The target, a DUF1488 domain-containing protein: MPLTGTGGIGLPNDRRRAIGFWMTNKTRPIEPVRVFVTYEALWQLDPTHPQDVPAAIGIFDANRTKIEAAASKKFDAEGHDEGTYDGRSILIVRSQDIP

The starting antibody Fv: VH: QVQLVQSGAEVKKPGSSVKVSCKASGGTSRRYHDGWVRQAPGQGLEWVGSVVLTSGYTNYARKFQGRVTITADKSSNIAYMELTSLRFEDTAVYYCARYTYEYHPSRGVFMLLGMDVWGQGTTVTVSS VL: QSALTQPPSASGSPGQSVTISCTGTYNIDDEFYHLSWYQQHAGKVPKLMIFEPSYRPSGVPDRFSGSKSGNTASLTVSGLQAEDEADYYCSSLDALFNTEVFGGGTKLTVL

Co-folded model of the target and the binder:
């Protein structure tokens, strides 16, 4: 069951060192997943390899479609990660998950 | 500090369309979530729809689905709401408003707040 | 997305407390539904007063407070003042799909 984005603004989570946003299946019952794309994964997308959070935020916004596709593919292959966020499953997207 | 300035009042005939603009000034963030709310004379607030600027994602209240289109131009900081097939009951003041984000100490994260910044409103009058 | 029901009016004398209710047709306690309260004086634009049950934006007096339990949210205005006379709207934001609905509004009169 593929995850799709809901378009909400991705928010920095410094404890997880990641940008968090929601994705969900579109068929009932809906099962939202909090996706965390790591700062490291985001920085690797820029050839200059920046290491600051404002850069990670900008890279996320510029590459959101690609990141969501990678998250959906990872979820289809492996399911969610361990742990929860606001009582929902999570999925961590790392640099190896993004082509 | 962010201000939302809307286009001027419109008088329209039934069956026509209106496009209201909302320009942000005084802020520099490209991370916007803008809502559209209307208020008919003597009536309450009614949510029309929203757009998340960075993703272009839109959502509309069910009663407007199929008649409303909300767009945003990332390069100009202008959002638009277009309402088609106008009816007399569409006579209202149309507001744009901006959802904002603040650090929420009790949750330890940044959170989306409600619509904290409002445009001045655009009066749309549908009259024969 | 659910309808929100508010009483059409409420009143109180200066110095008293008034509570305005907002009742949803289904669970407004779900983690994706965020409640807000807006104040609107006649001829003015709305102003966000409360987000979630009890967060107040900067500049909103602490005599405005909110709560939420089950299907019902409440706005309490303590130490009622003449300038509190306004319309008050609750709203519910669906934070997953970014949709919102307003209650019908409550006209608060200061006697």

The site centres on the target's Thr6 to Asn13 stretch, which runs from a glycine-rich loop into a strand. Around it lie a hydrophobic patch at Trp22 and Pro32, a helix carrying Ile57, Asp61 and Arg64, and a loop carrying Tyr85, Asp86 and Arg88. Antibody residues are marked HC (heavy chain) or LC (light chain) and numbered sequentially along each chain; unmarked residues are the target's. Everything said here about structures and outcomes comes from computational prediction, not measurement.

At the start, CDR-H1 and CDR-H2 span the glycine-rich loop and the helix, while CDR-H3 reaches Ile9, Leu11 and Asp86. The light chain covers Thr6, the Trp22 patch and Arg88.

Trial 1 combines HC Tyr32Glu and HC Tyr101Ser, and ranks far worse than the start. HC Tyr101 in CDR-H3 lies against Ile9 and Leu11, whereas HC Tyr32 in CDR-H1 only grazes Ile9. The variant cannot be placed reliably, so its contacts are unknown. Uncovering two hydrophobic side chains is a plausible cause, though the new charge may also matter.

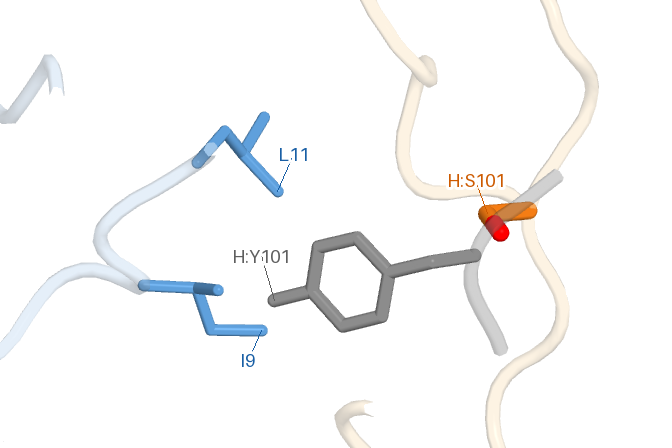
HC Tyr101Ser beside Ile9 and Leu11, with the old side chain gray, the new one orange and target residues blue. Each close-up shows one of several predicted models, with close polar atoms joined by dashes; some don't hold up in repeat predictions, and the text doesn't count them.

Trial 2 makes HC Val52Ile, HC Val109Asp and LC Phe97Trp, and ranks better. In CDR-H3, HC Val109 hardly reaches Asn13 and Tyr85, but the aspartate sits against both and hydrogen bonds to them, as suits a carboxylate facing amide and hydroxyl donors. HC Ile52 in CDR-H2 keeps Ile9 and adds Gly8. LC Trp97 in CDR-L3 keeps Thr6 and Thr24 but gives up Ile30. The new hydrogen bonds are an attractive explanation, but no change is tested alone. All three carry forward as the running best.

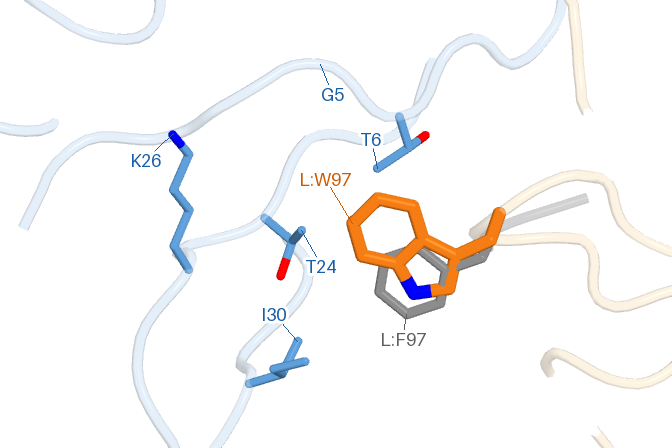
LC Phe97Trp with Thr6, Thr24 and Ile30.

With HC Arg31Tyr, HC Asp109Thr and LC Phe32Tyr, trial 3 ranks about the same, so the running best stands. HC residue 31 in CDR-H1 stays on Ile9 and trades Ile57 for Leu11. HC Thr109 bonds to the Pro12 backbone instead of to Asn13 and Tyr85. LC Tyr32 in CDR-L1 preserves the ring's contacts with Trp22, Pro32 and Arg88, adding a hydrogen bond to the last. Elsewhere, LC Asp30 pairs with Arg88 and HC Thr54 loses its bond to Asp61. Gains and losses may cancel.

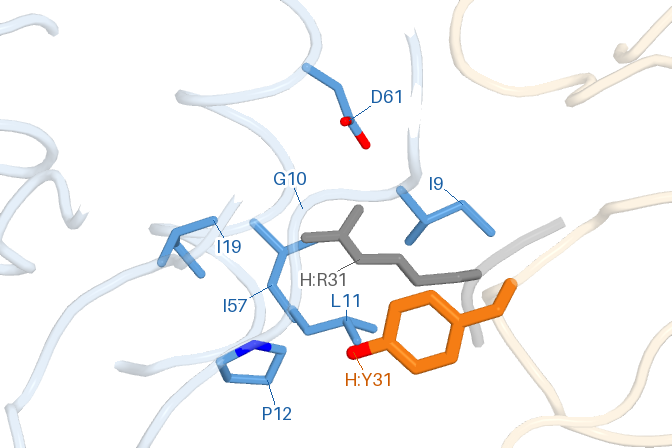
HC Arg31Tyr among Ile9, Leu11, Ile57 and Asp61.

Trial 4, HC Phe110Leu with LC Phe32Val, ranks worse. The leucine in CDR-H3 still rests on Pro12. The small valine retains Trp22 but no longer reaches Pro32 or Arg88, and the Arg88 salt bridge passes from LC Glu31 to LC Asp30. Thinner coverage of the hydrophobic patch may contribute.

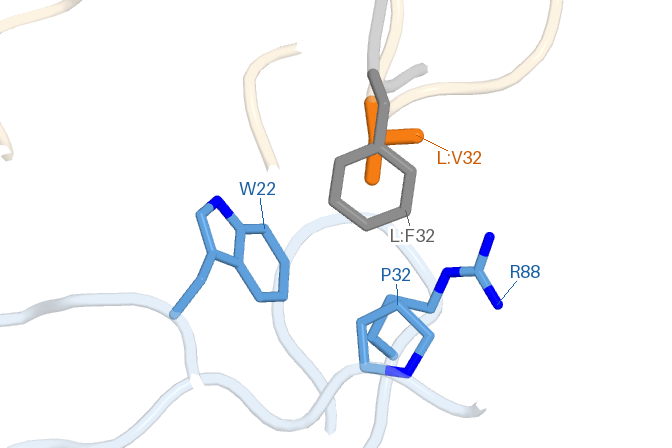
LC Phe32Val facing Trp22, Pro32 and Arg88.

Trial 5 brings in HC Arg31Ser, HC Tyr57Glu and HC Asp109Leu, and the result ranks worse. Serine loses the arginine's packing against Ile9 and Ile57. The glutamate in CDR-H2 only brushes Gly7, where the ring had rested, and Arg64. A leucine side chain cannot hydrogen bond to Asn13 or Tyr85. The antibody also shifts, taking HC Ile52 off Gly8 and Ile9, perhaps because all three heavy-chain loops lose support together.

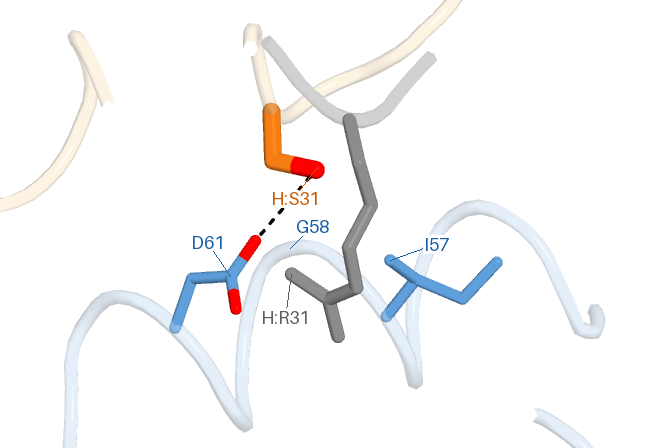
HC Arg31Ser near Ile57, Gly58 and Asp61, with the old binder laid onto the new pose.

HC Arg31Ile, HC Phe110Met and LC Phe32Asn make up trial 6, which ranks roughly level with the running best and is not kept. Isoleucine holds Ile9 but not Ile57, methionine leaves Pro12 and just skims Leu11, and asparagine loses Trp22 while barely reaching Pro32 and Arg88. The hydrogen bonds from HC Thr54 to Asp61 and from LC Asn98 to Thr6 also go. The contacts do not explain why this costs so little.

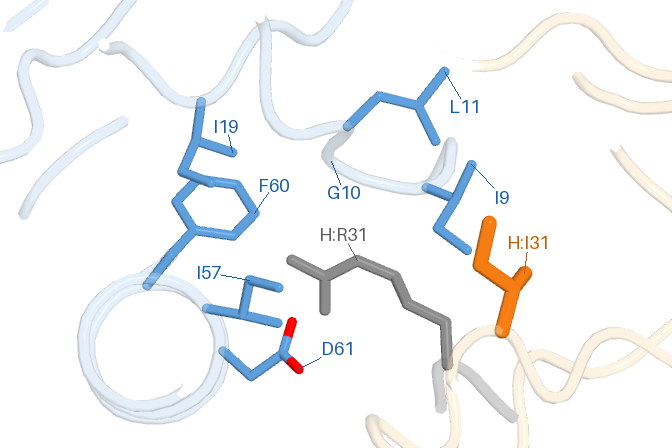
HC Arg31Ile with Ile9, Leu11, Ile57 and Asp61.

Trial 7 pairs HC Tyr101Ala with LC Trp97Tyr and ranks worse. Alanine leaves only a faint contact with Leu11, although HC His33 and HC Leu112 now meet Ile9. The tyrosine covers Thr6 but misses Thr24, and neighbouring LC Asn98 loses its bond to the Thr6 backbone. Reduced packing at either position could be responsible.

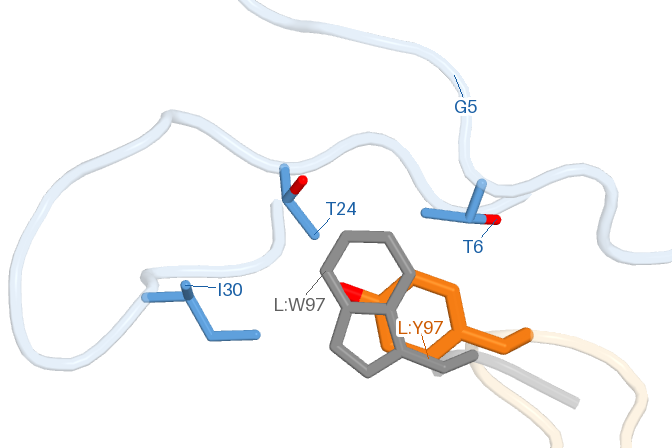
LC Trp97Tyr beside Gly5, Thr6, Thr24 and Ile30.

In trial 8, HC Tyr57Arg and HC Tyr101Arg give a design that ranks worse. HC Arg57 exchanges packing on Gly7 for a place near Arg64, where like charges are expected to repel. HC Arg101 finds no lasting contact, consistent with a charged group being a poor partner for Ile9 and Leu11.

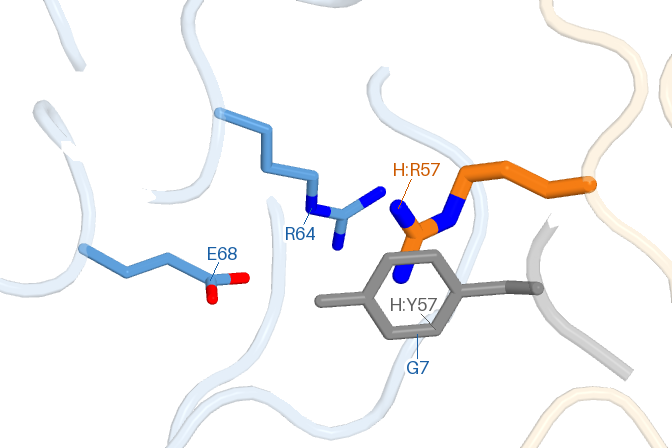
HC Tyr57Arg near Gly7, Arg64 and Glu68.

Trial 9 tests HC Tyr101Ala, HC Phe110Y's neighbour-free

Trial 9 combines HC Tyr101Ala, HC Phe110Tyr and HC Leu113Ile, and ranks about the same, leaving the running best in place. Alanine again gives up the packing on Ile9 and Leu11. This time HC Tyr110 covers Leu11 as well as Pro12 and forms a backbone-to-backbone hydrogen bond with Pro12, while HC Leu112 takes up Ile9. HC residue 113 makes no steady contact in either form. It appears that other CDR-H3 residues can compensate for the missing ring.

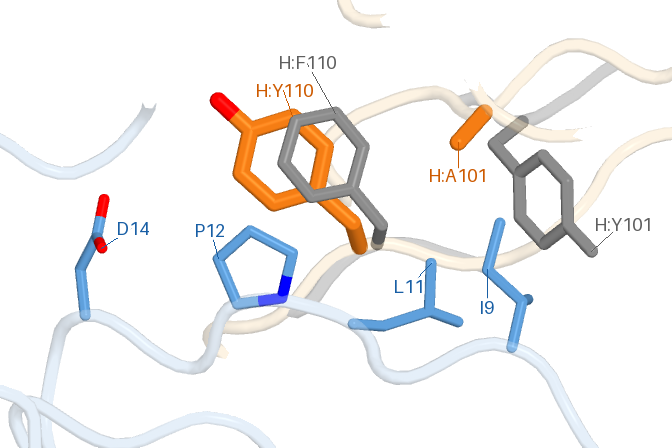
HC Phe110Tyr and HC Tyr101Ala with Ile9, Leu11, Pro12 and Asp14.

Trial 10 introduces HC Ile52Glu, HC Tyr57Phe and HC Tyr103Ser. It ranks worse. Glutamate replaces packing on Gly8 and Ile9 with a negative charge close to Asp61, and the serine in CDR-H3 loses the tyrosine's packing and hydrogen bond with Asp14. Phenylalanine still lies on Gly7, which makes it the least likely culprit.

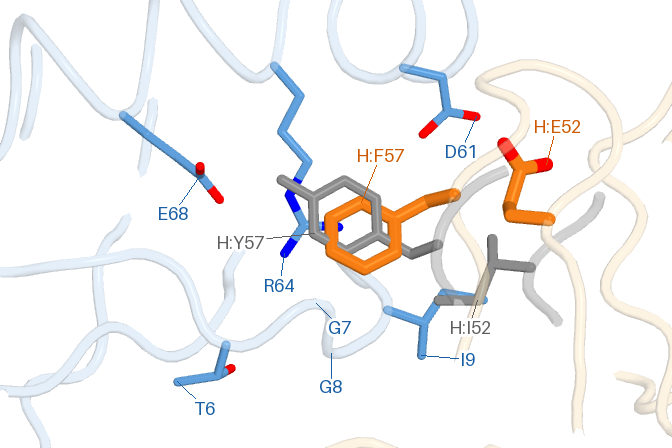
HC Ile52Glu and HC Tyr57Phe around Gly7, Gly8, Ile9 and Asp61.

HC Arg31Lys and LC Leu96Gly, in trial 11, rank worse together. Lysine preserves the charge but has no stable hold on Ile9 or Ile57, suggesting that charge alone is not enough there. LC Leu96 in CDR-L3 fits against Thr6, Trp22 and Pro32 and bonds to Thr6 through its backbone. Glycine keeps only a trace of the Thr6 contact, and its flexibility may loosen the loop, since LC Asn98 also lets go of Thr6.

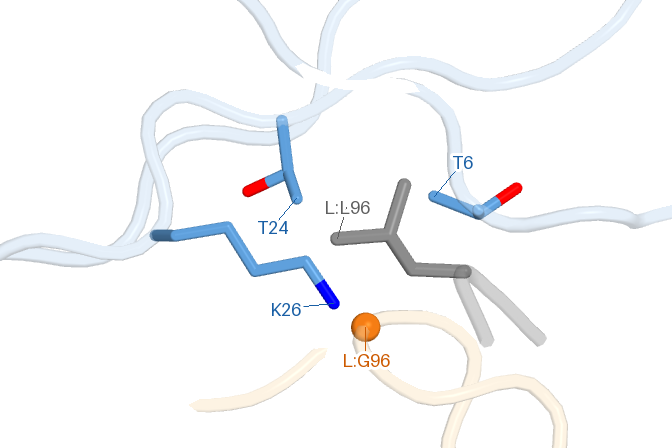
LC Leu96Gly near Thr6, Thr24 and Lys26, with the old binder laid onto the new pose.

Trial 12 makes HC His33Ile and LC Ala95Asp, and ranks worse. The isoleucine in CDR-H1 gains packing on Ile9 that histidine lacked, while LC residue 95 in CDR-L3 only grazes Trp22 either way. The cost may be indirect: HC Ile52 leaves Gly8, and the hydrogen bonds from HC Asp109 to Asn13 and from LC Asn98 to Thr6 disappear.

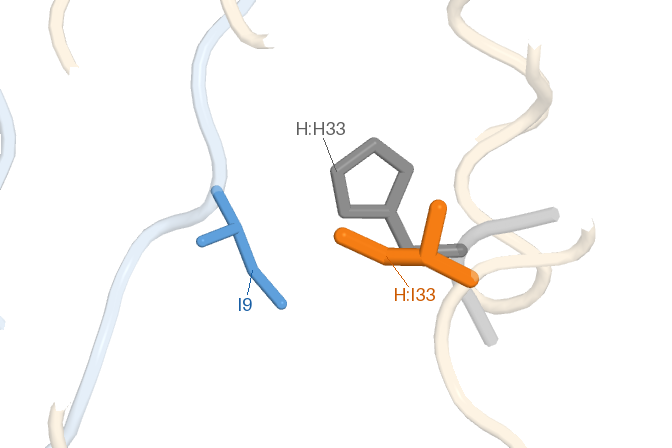
HC His33Ile next to Ile9.

With LC Leu96Ile and LC Trp97Ser, trial 13 ranks worse. Isoleucine maintains packing on Thr6, Trp22 and Pro32, but the backbone bond to Thr6 is lost, as is the one made by LC Asn98. Serine replaces none of the tryptophan's contact with Thr6 and Thr24. Either the altered branching or the missing ring could unsettle CDR-L3.

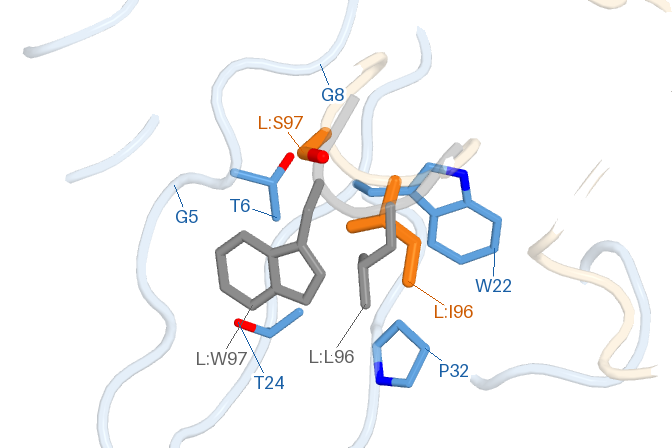
LC Leu96Ile and LC Trp97Ser with Thr6, Trp22, Thr24 and Pro32.

Trial 14, combining HC Asp109Asn and LC Phe32Gln, ranks worse. Asparagine still touches Asn13 but bonds to neither it nor Tyr85, so a similar shape apparently does not reproduce the carboxylate's role. Glutamine leaves Trp22 and Pro32 and scarcely meets Arg88, which also loses its salt bridge with LC Glu31.

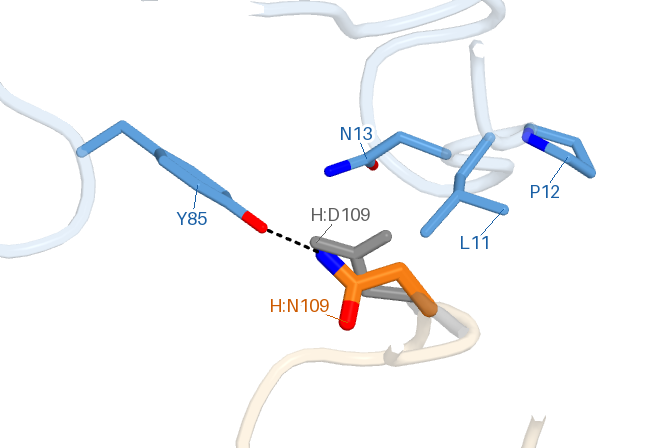
HC Asp109Asn beside Leu11, Pro12, Asn13 and Tyr85.

Trial 15 makes HC Arg107Ser, LC Ala95Ile and LC Asn98Thr, and the design ranks far worse. Serine removes the CDR-H3 salt bridge to Asp86, and threonine loses the bond to the Thr6 backbone. LC Ile95 gains a backbone hydrogen bond to Trp22, but the surrounding contacts rearrange: LC Trp97 moves from Thr6 to Ile9 and Leu11, LC Leu96 loses its bond to Thr6, and LC Phe32 leaves Trp22. Both the lost charge pair and the disrupted light-chain contacts could contribute.

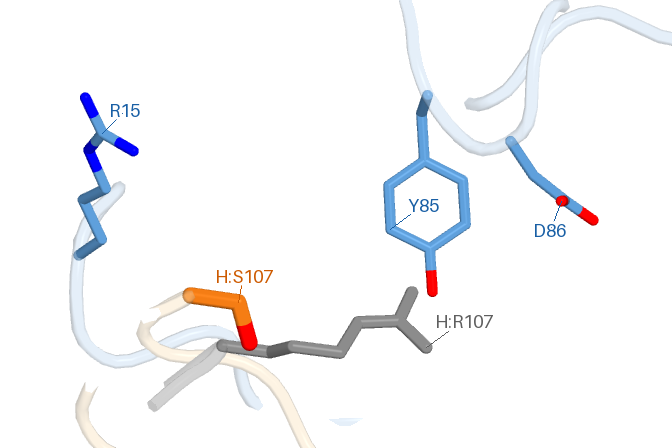
HC Arg107Ser with Arg15, Tyr85 and Asp86.

In trial 16, HC His33Ile with HC Asp109Ser ranks worse. The isoleucine again picks up Ile9, while serine bonds to the target backbone at Pro12 and Asp14 in place of Asn13 and Tyr85. The antibody shifts, and HC Arg31 and HC Ile52 both lose Ile9. The new contacts may therefore displace existing ones rather than add to them.

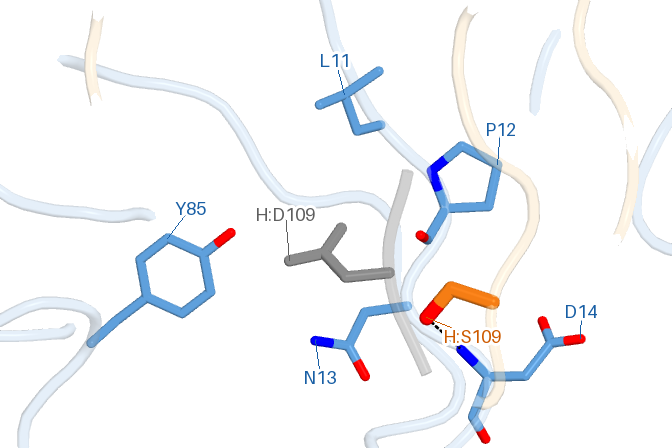
HC Asp109Ser among Pro12, Asn13, Asp14 and Tyr85.

Trial 17 pairs HC Ser106Gly with LC Phe32Ile and ranks better, becoming the running best. Isoleucine gives up Arg88 but, unlike valine, reaches both Trp22 and Pro32. The glycine in CDR-H3 loses a backbone hydrogen bond to Arg15. Elsewhere, HC Ser55 bonds to the Gly7 backbone and settles against Gly7 and Arg64, while HC Arg31 leaves Ile9, HC Thr54 loses its bond to Asp61 and LC Glu31 its salt bridge to Arg88. Glycine may let the antibody seat differently, but this mixed exchange does not clearly explain the gain.

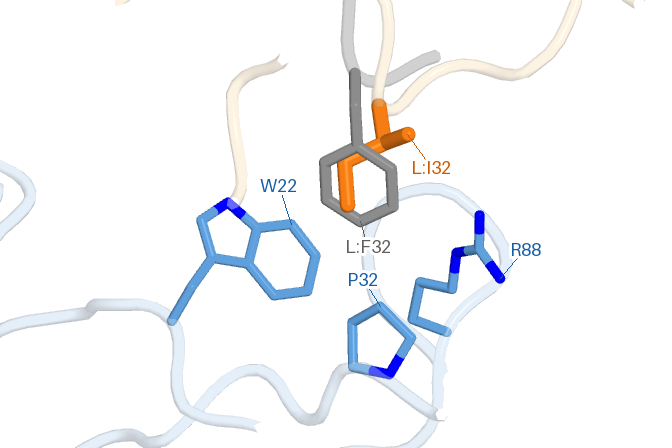
LC Phe32Ile facing Trp22, Pro32 and Arg88.

The overall best is the design from trial 17: VH: QVQLVQSGAEVKKPGSSVKVSCKASGGTSRRYHDGWVRQAPGQGLEWVGSVILTSGYTNYARKFQGRVTITADKSSNIAYMELTSLRFEDTAVYYCARYTYEYHPGRGDFMLLGMDVWGQGTTVTVSS VL: QSALTQPPSASGSPGQSVTISCTGTYNIDDEIYHLSWYQQHAGKVPKLMIFEPSYRPSGVPDRFSGSKSGNTASLTVSGLQAEDEADYYCSSLDALWNTEVFGGGTKLTVL

It carries HC Val52Ile, HC Ser106Gly, HC Val109Asp, LC Phe32Ile and LC Phe97Trp. It ranks far better than the start, and its interface is predicted with confidence.

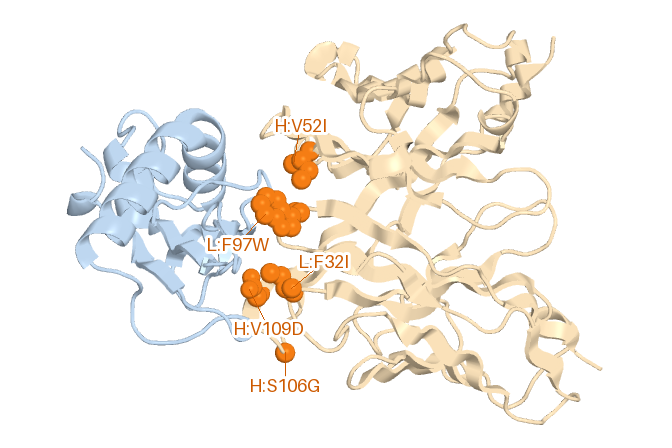
The whole final complex, with the target pale blue, the binder pale orange and the side chains that differ from the start as orange spheres.

Because every trial combines changes, preferences at single positions remain inferences. On the light chain, the predictions favor LC Leu96, a large aromatic such as LC Trp97, and LC Asn98 to pack around and hydrogen bond to Thr6. LC Ile32 suits Trp22 and Pro32, though aromatic residues fit too and asparagine is tolerated in one combination. An acidic CDR-L1 residue, LC Asp30 in the final design, pairs with Arg88.

On the heavy chain, they favor hydrophobic cover for Ile9, Leu11 and Pro12 from HC Ile52, HC Tyr101 and HC Phe110, with a ring at HC position 57 and a hydrogen bond from HC Ser55 at Gly7. The polar edges suit HC Asp109 at Asn13 and Tyr85, HC Arg107 at Asp86, and HC Arg31 at Gly10 and Asp61. Designs with HC Thr109, HC Tyr31 or HC Ile31 hold level.

The predictions disfavor an acid beside Asp61, a base beside Arg64, isoleucine at HC position 33, and most combinations that loosen the hold on Thr6. They also generally disfavor stripping away large packing side chains unless a neighbour covers the same surface.